# Mutations in a minibinder against an AsnC family regulator

The target was a bacterial transcriptional regulator of the AsnC family.

Target sequence: MDKFDQAIIAELRKNARQSVSAIAEAVNLSRPAVTERIKKLEQTGTIRGYQVLLSESQKEGVSAYFEIRHQCARCADVVEIFKTLPEVQSCHGVSGDMDLLVFVKADSIQRLHQIRETLDAHADIVKIKTHVVMSEWL

Starting binder: GGEAERLIEILRRHLRRMAHDHRDDEAIRQDVRFILTVMEDSIPENREAGLRAVKKLLRIVAKEFPSAREQAEEAIEIVRAIQRA

Structure prediction before any mutation:
Amino acid sequence: MDKFDQAIIAELRKNARQSVSAIAEAVNLSRPAVTERIKKLEQTGTIRGYQVLLSESQKEGVSAYFEIRHQCARCADVVEIFKTLPEVQSCHGVSGDMDLLVFVKADSIQRLHQIRETLDAHADIVKIKTHVVMSEWL
Amino acid sequence: GGEAERLIEILRRHLRRMAHDHRDDEAIRQDVRFILTVMEDSIPENREAGLRAVKKLLRIVAKEFPSAREQAEEAIEIVRAIQRA
């Protein structure tokens, strides 16, 4: 990844909705060059995707963190569950007593519980702690 | 401590009764079961934070399900009593 790719990523971090023309001007490249570089960044997985951030006033949902301890030598099978759940915002391996910290935003308590039950049913998951998000200050 | 712990047991029984009373409504039953899970996960480690989380979830149930509203509001009052104990 060269300095032009880094500059394109910086522009997308500011505003992923800006035009290719605007990005091209900002990074001093042609429009086709920017388009091809963005495609390559997406194809290689350097850019994994894009998300829409909504205000809390626009929904009735519930957010929670799940702390998970598993017993598998590799967490790949457990992590694959989270890739199928659109409510999962992040899934990180962490230090300490627990192995994974998973952030979930769900539209309802029922949906959050269904996700929790899916995790409870998994043979490699030993313990789950649920922390309901009370406040979002940033 | 003994008063708060007595009230926590009263809250637990109330939530279990609520789940039973609404056993034919899967959405209400699952919500109440989740609240019980949060209660057991959080109150022993940090009572104040756990009680606030339970209260938030009960308010959502009261708003979303008119048939469970009175029981949810009663549970909220038990939570408030625990917080004052």

All the structures and binding effects that follow were inferred by computation, and none was observed in an experiment.

1. We begin with three mutations to the starting binder, our initial reference: Asp31 to Glu, Asp41 to Glu and Leu57 to Gln. For this candidate, predicted affinity declined sharply, and no reliable complex emerged. In the reference, Asp31 had hydrogen-bonded to the backbone of target Gln110, while Asp41 had paired with target Arg116 and bonded to the Thr130 backbone. Leu57 had rested against the target's Val62, Ile109 and Val132. Longer acids may have overshot their partners, and a polar glutamine probably suited that greasy patch poorly.

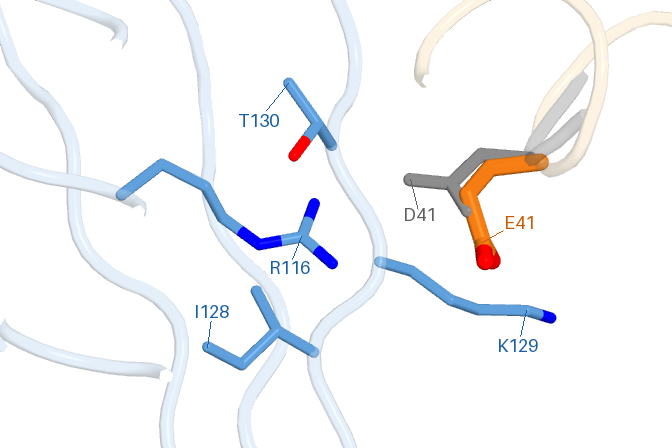
Asp41 to Glu, laid onto the reference pose near target Arg116, Lys129 and Thr130, with the old side chain gray, the new one orange and target residues blue. Each close-up shows one of several predicted models, with close polar atoms joined by dashes; only those that persist from model to model count as bonds in the text.

2. Next came Phe34 to Tyr, Ala53 to Ser and Lys56 to Arg. It seemed from the prediction that this candidate bound far less strongly than the reference, and its position on the target was uncertain. Phe34, on the binder's second helix, had nestled among target Ile109, Leu112, His113 and Thr130, where an added hydroxyl might lack room or a partner. On the third helix, Ala53 had only grazed the target, while Lys56 had lain along target Met134 and bonded to the Val133 backbone.

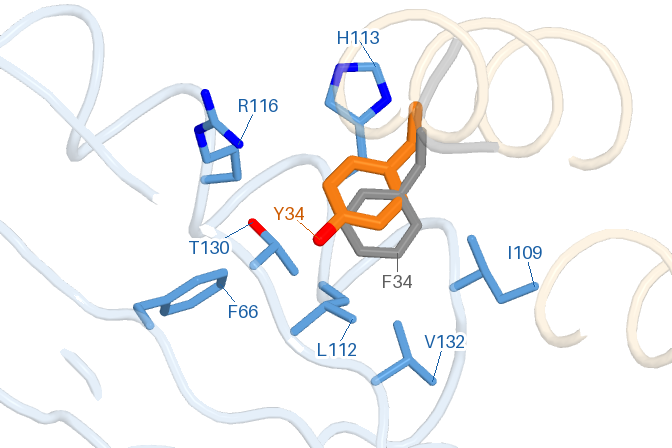
Phe34 to Tyr, with target Ile109, Leu112, His113 and Thr130.

3. Phe34 to Tyr returned, now with Val61 to Leu and Lys63 to Arg. The modelled grip on the target loosened greatly, again without a trustworthy pose. Val61 had just brushed target Ile109, and Lys63 had formed a salt bridge with target Glu60, which arginine could in principle preserve. Tyrosine, shared with the previous candidate, was the natural suspect, although it was never tested alone.

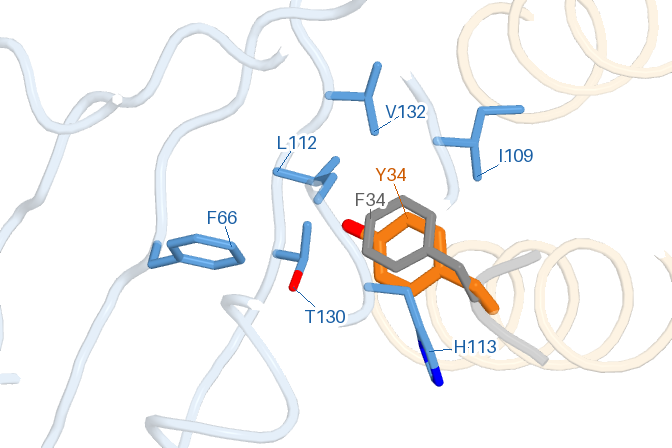
Phe34 to Tyr, among target Phe66, Ile109, Leu112 and His113.

4. Now consider Asp41 to Glu, Ile60 to Phe and Lys63 to Arg. Placed in the reference, they appeared highly unfavorable to predicted binding, and the binder could not be positioned with confidence. Binder Ile60 had leaned on target Ile109, where a phenyl ring may have been too bulky. The other mutations kept their charges but changed their reach, which could have upset the salt bridges to target Arg116 and Glu60.

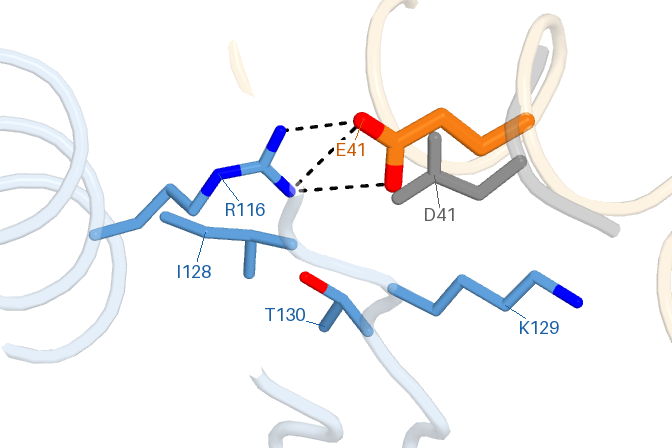
Asp41 to Glu, beside target Arg116, Lys129 and Thr130.

5. For Gln30 to Gly, Lys56 to Tyr and Leu57 to Met, the model expected binding to rise, and this candidate became the reference. Tyr56 gave up lysine's backbone hydrogen bond but covered target Val132 as well as Met134, plausibly a good use of a broad ring on a hydrophobic surface. Met57 kept target Ile109 and Val132 while letting go of Val62. Gly30 largely withdrew from target Gln110 and His113. Elsewhere, binder Thr37 settled against target Arg116, and binder Arg52 against target Met134. The gain belonged to the mutations as a group.

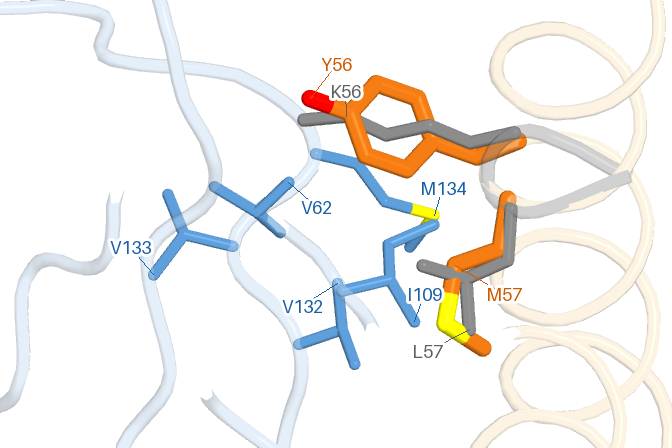
Leu57 to Met and Lys56 to Tyr, with target Val62, Ile109, Val132 and Met134.

6. With Glu26 to Gln, Phe34 to Thr and Thr37 to Asn, computed affinity dropped steeply. Phe34 had by now spanned target Ile109, Leu112, His113, Arg116, Thr130 and Val132, whereas threonine reached only Ile109. Binder Val38 also lost target Val132, and binder Asp41 lost a hydrogen bond to target Thr130. Asn37 stayed against target Arg116, and the backbone of Gln26 gained a bond to target Gln110, but apparently neither made up for the missing ring.

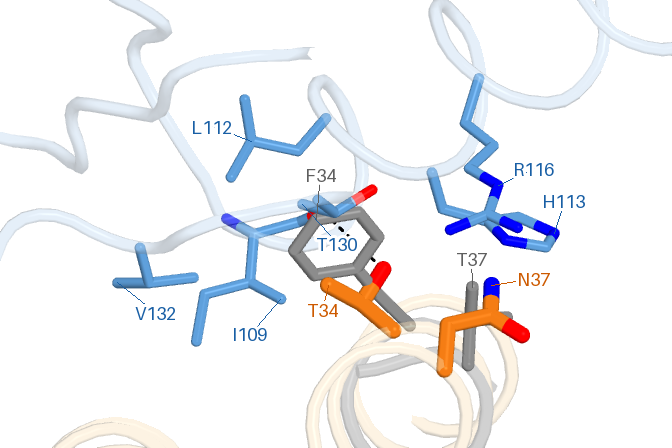
Phe34 to Thr and Thr37 to Asn, with target Ile109, Leu112, His113 and Arg116.

7. The next candidate carried Glu26 to Ser, Ala49 to Trp and Met57 to Val. It was predicted to bind much more weakly than the reference. The contacts did not explain this: Ser26 skimmed target Gln110 as before, Trp49 made fuller contact with target Met134, and Val57 still met target Ile109 and Val132. Perhaps the short, branched valine filled the space less well or strained its helix.

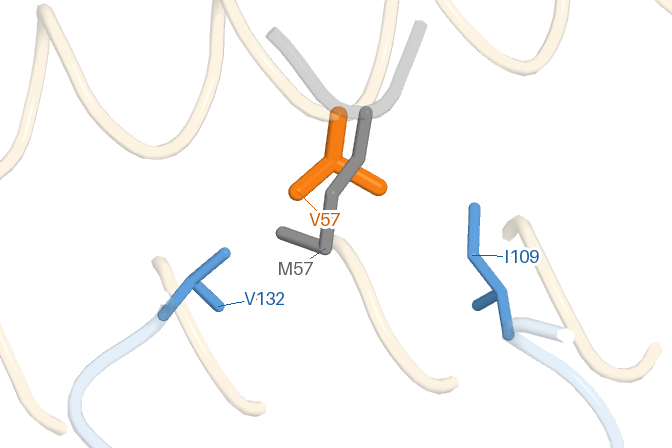
Met57 to Val, facing target Ile109 and Val132.

8. With Gly30 to Asn, Glu45 to Arg and Arg52 to Lys, the predicted grip slackened severely, leaving no dependable pose. Binder Glu45 had formed a salt bridge with target Lys129, so arginine would have exchanged attraction for repulsion. That is the simplest reading, though Asn30 also added bulk near target Gln110 and His113, and Lys52 replaced a side chain that had rested on target Met134.

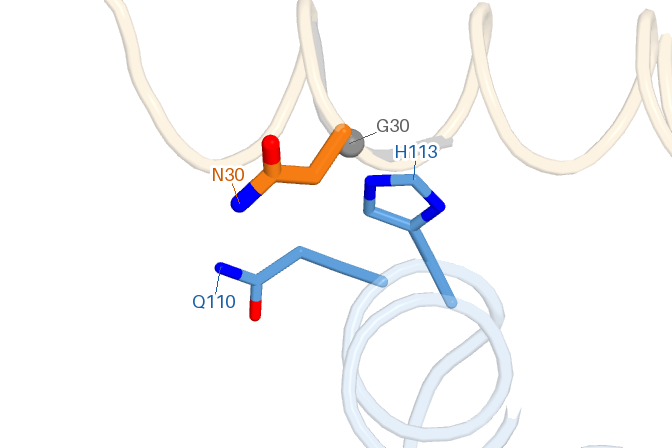
Gly30 to Asn, laid onto the reference pose beside target Gln110 and His113.

9. Then came Glu26 to Ala, Arg52 to Lys and Met57 to Arg. In the model, this set proved strongly unfavorable to binding and gave no convincing complex. Glu26 had had little contact to lose. Arg57, however, would have pushed a charge against target Ile109 and Val132, probably a costly place to shed its water. The recurring Lys52, near target Met134, could not be cleared of blame.

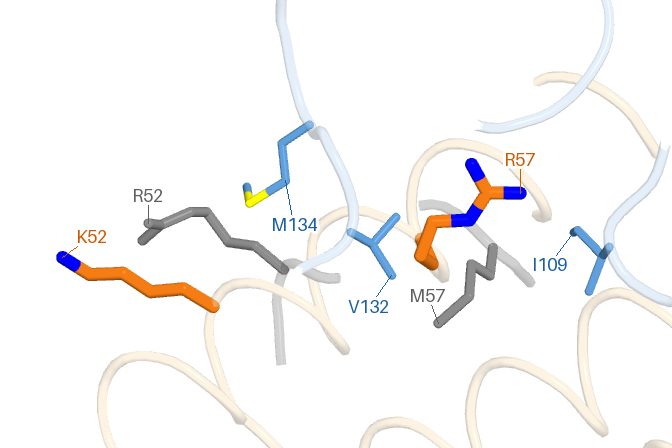
Met57 to Arg and Arg52 to Lys, with target Ile109, Val132 and Met134.

10. For Asp31 to Ser, Arg33 to Lys and Glu45 to Asp, binding was expected to increase, and all three were carried into a new reference. Each kept its partners. Ser31 touched target Ile109 and bonded to the Gln110 backbone, Lys33 lay against target His113, and Asp45 paired with target Lys129. Binder Glu26 also closed in on target Gln110. Such similar contacts explained little, though a neutral serine may have been easier than aspartate to bury beside an isoleucine.

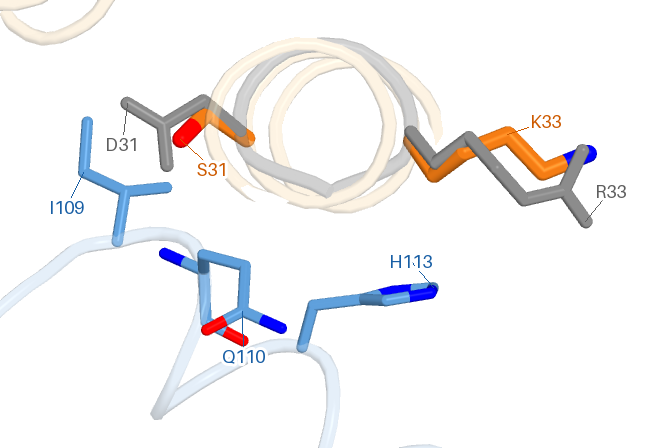
Asp31 to Ser and Arg33 to Lys, with target Ile109, Gln110 and His113.

11. With Ser42 to Asn, Asn46 to Asp and Ile82 to Ala, predicted affinity held about steady, so the reference stayed. Where serine had hardly reached target Thr130, Asn42 hydrogen-bonded to its backbone, but binder Glu26 lost its packing against target Gln110. Binder positions 46, in a loop, and 82, on the fourth helix, made no lasting contact with the target before or after.

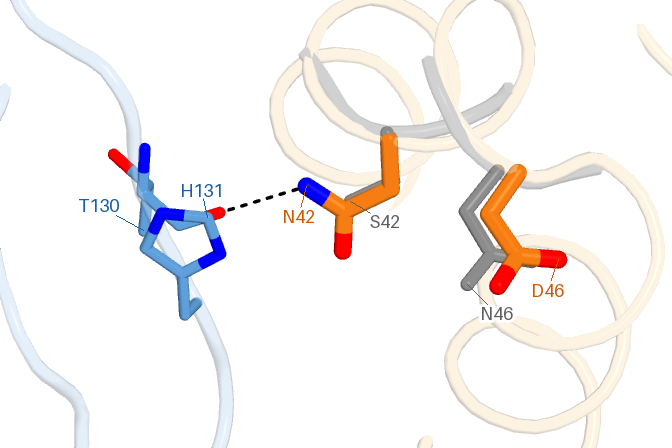
Ser42 to Asn and Asn46 to Asp, with target Thr130 and His131.

12. The following candidate combined Phe34 to Asn, Ala53 to Leu and Met57 to Leu. It seemed to bind far more weakly than the reference in the prediction, which yielded no credible pose. A small polar asparagine could hardly have replaced the ring against target Ile109 and Leu112. Leu53 may also have crowded target Met134, which alanine already touched. Leu57 was a less likely culprit, having fitted against the target in the starting binder.

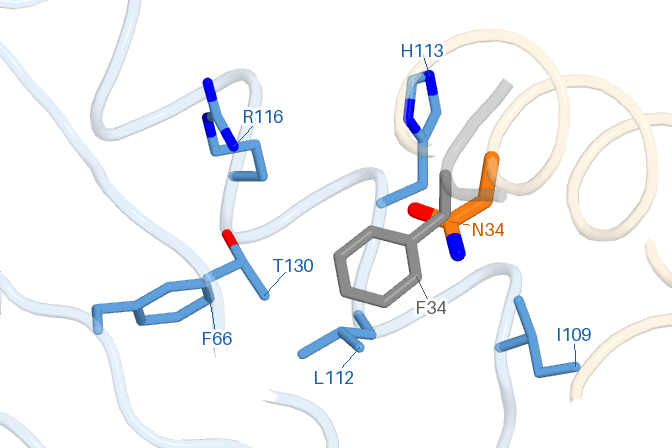
Phe34 to Asn, with target Ile109, Leu112, His113, Arg116 and Thr130.

13. Ser42 to Asn came back with Glu73 to Leu and Arg80 to Glu. The computed grip neither tightened nor loosened appreciably, and the reference was kept. Asn42 now bonded to target His131 as well as the Thr130 backbone, while the mutations on the fourth helix stayed clear of the target. Notice that extra hydrogen bonds again brought no clear gain, perhaps because they merely replaced bonds to water.

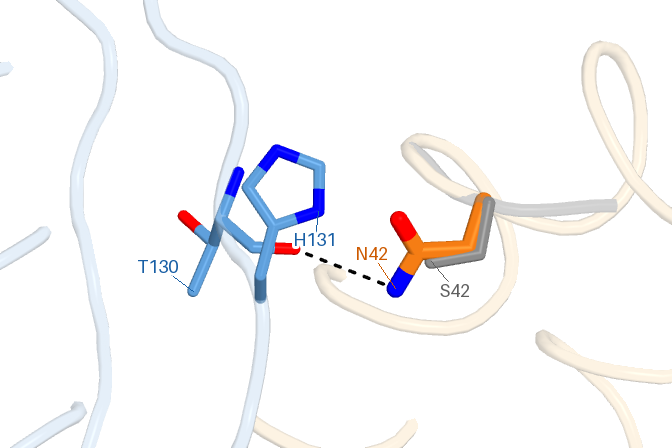
Ser42 to Asn, next to target Thr130 and His131.

14. Lys33 to Arg, Asp45 to Phe and Tyr56 to Arg together appeared very damaging to predicted binding. The binder shifted, and none of these positions stayed on the target. Its Glu26 and Ser31 also came away, while its Arg6 and Leu7 met target Met134 instead. Arg33 had been tolerated in earlier references, so the likelier causes were the lost salt bridge to target Lys129 and the lost aromatic cover over target Val132 and Met134.

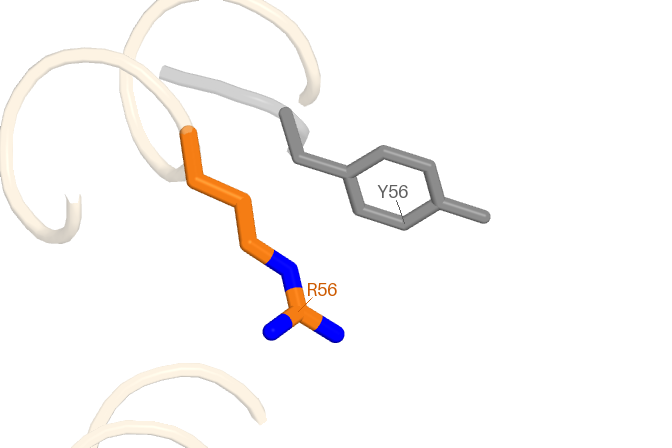
Tyr56 to Arg, with the reference laid onto the candidate's pose and no target residue near enough to draw.

15. For Glu26 to Pro, Phe34 to Leu and Asp45 to Ser, the model expected binding to fall. Leu34 retained target Ile109, Leu112 and His113 but missed Arg116 and Thr130. Ser45 lost the pairing with target Lys129, and Pro26 scarcely met target Gln110. Binder Thr37 also left target Arg116, and binder Asp41 dropped a bond to target Thr130. The decline was milder than with threonine or asparagine at 34, suggesting that leucine could do part of the ring's job.

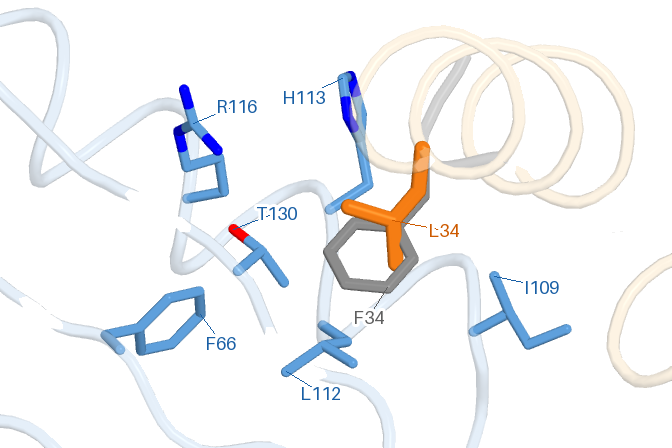
Phe34 to Leu, with target Ile109, Leu112, His113, Arg116 and Thr130.

16. With Lys33 to Gln, Met57 to Leu and Glu70 to Arg, modelled affinity was essentially unchanged, and the reference stood. Gln33 still lay against target His113, Leu57 still met target Ile109 and Val132, and position 70 remained away from the interface. Binder Val38 lost touch with target Thr130. This suggested that position 33 needed no charge and that leucine could stand in for methionine at 57.

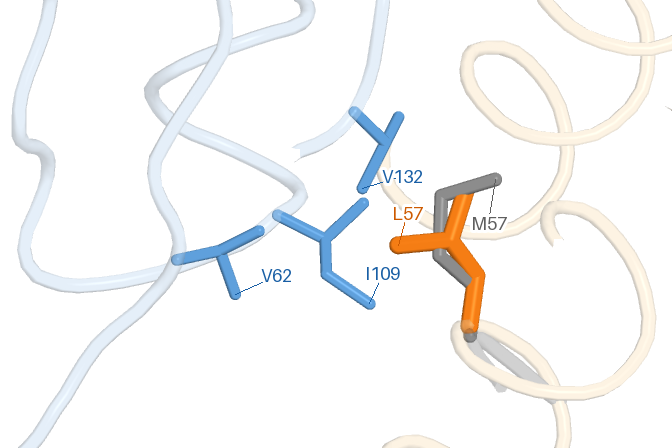
Met57 to Leu, with target Val62, Ile109 and Val132.

17. Phe34 to Leu appeared again, with Asp41 to Lys and Ala53 to Val. This candidate was predicted to bind much less strongly than the reference and had no reliable pose. Leu34 had allowed a complex in candidate 15, which pointed toward its companions here. Lys41 would have faced the like charge of target Arg116 and given up aspartate's hydrogen bonds to target Thr130, while Val53 added bulk against target Met134.

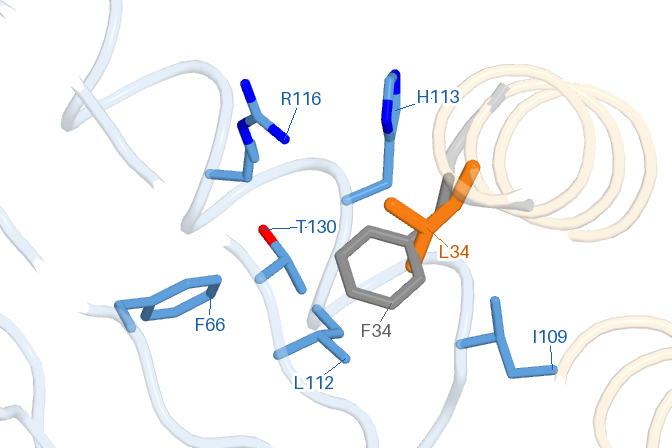
Phe34 to Leu, near target Phe66, Ile109, Leu112 and Thr130.

The best design overall was candidate 10, with a confidently modelled interface and far better predicted binding than the start. It carried Gln30 to Gly, Asp31 to Ser, Arg33 to Lys, Glu45 to Asp, Lys56 to Tyr and Leu57 to Met.

Final binder: GGEAERLIEILRRHLRRMAHDHRDDEAIRGSVKFILTVMEDSIPDNREAGLRAVKYMLRIVAKEFPSAREQAEEAIEIVRAIQRA

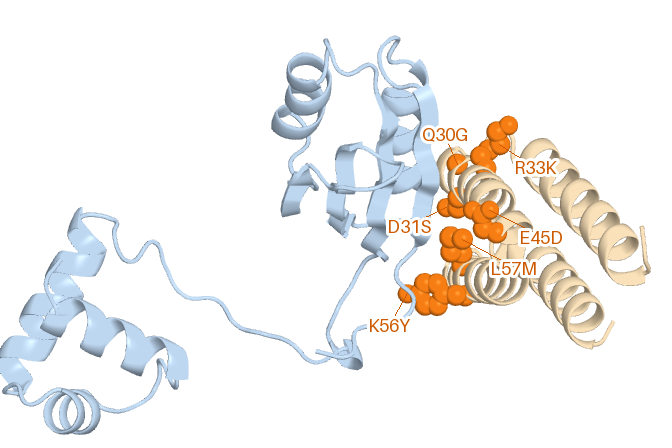
The whole final complex, with the target pale blue, the binder pale orange and side chains that differ from the start as orange spheres.

So what did this target want? Bearing in mind that mutations always came in groups, the predictions favored a hydrophobic center supplied by the binder's second and third helices. Phe34 filled the site around target Ile109, Leu112 and His113, and every candidate that replaced it lost ground. Methionine or leucine at 57 suited target Ile109 and Val132, with binder Ile60 alongside. Tyr56 and a small Ala53 covered target Met134.

Around that center, the predictions favored Asp41 against target Arg116 and Thr130, an acid at 45 against target Lys129, and a short hydrogen-bonding residue at 31 for the backbone of target Gln110. Binder positions 33 and 42 and the tested sites on the fourth helix were more forgiving. The predictions argued for avoiding positive charge at 41 or 45, polar or smaller side chains at 34, polar residues or valine at 57, and arginine at 56.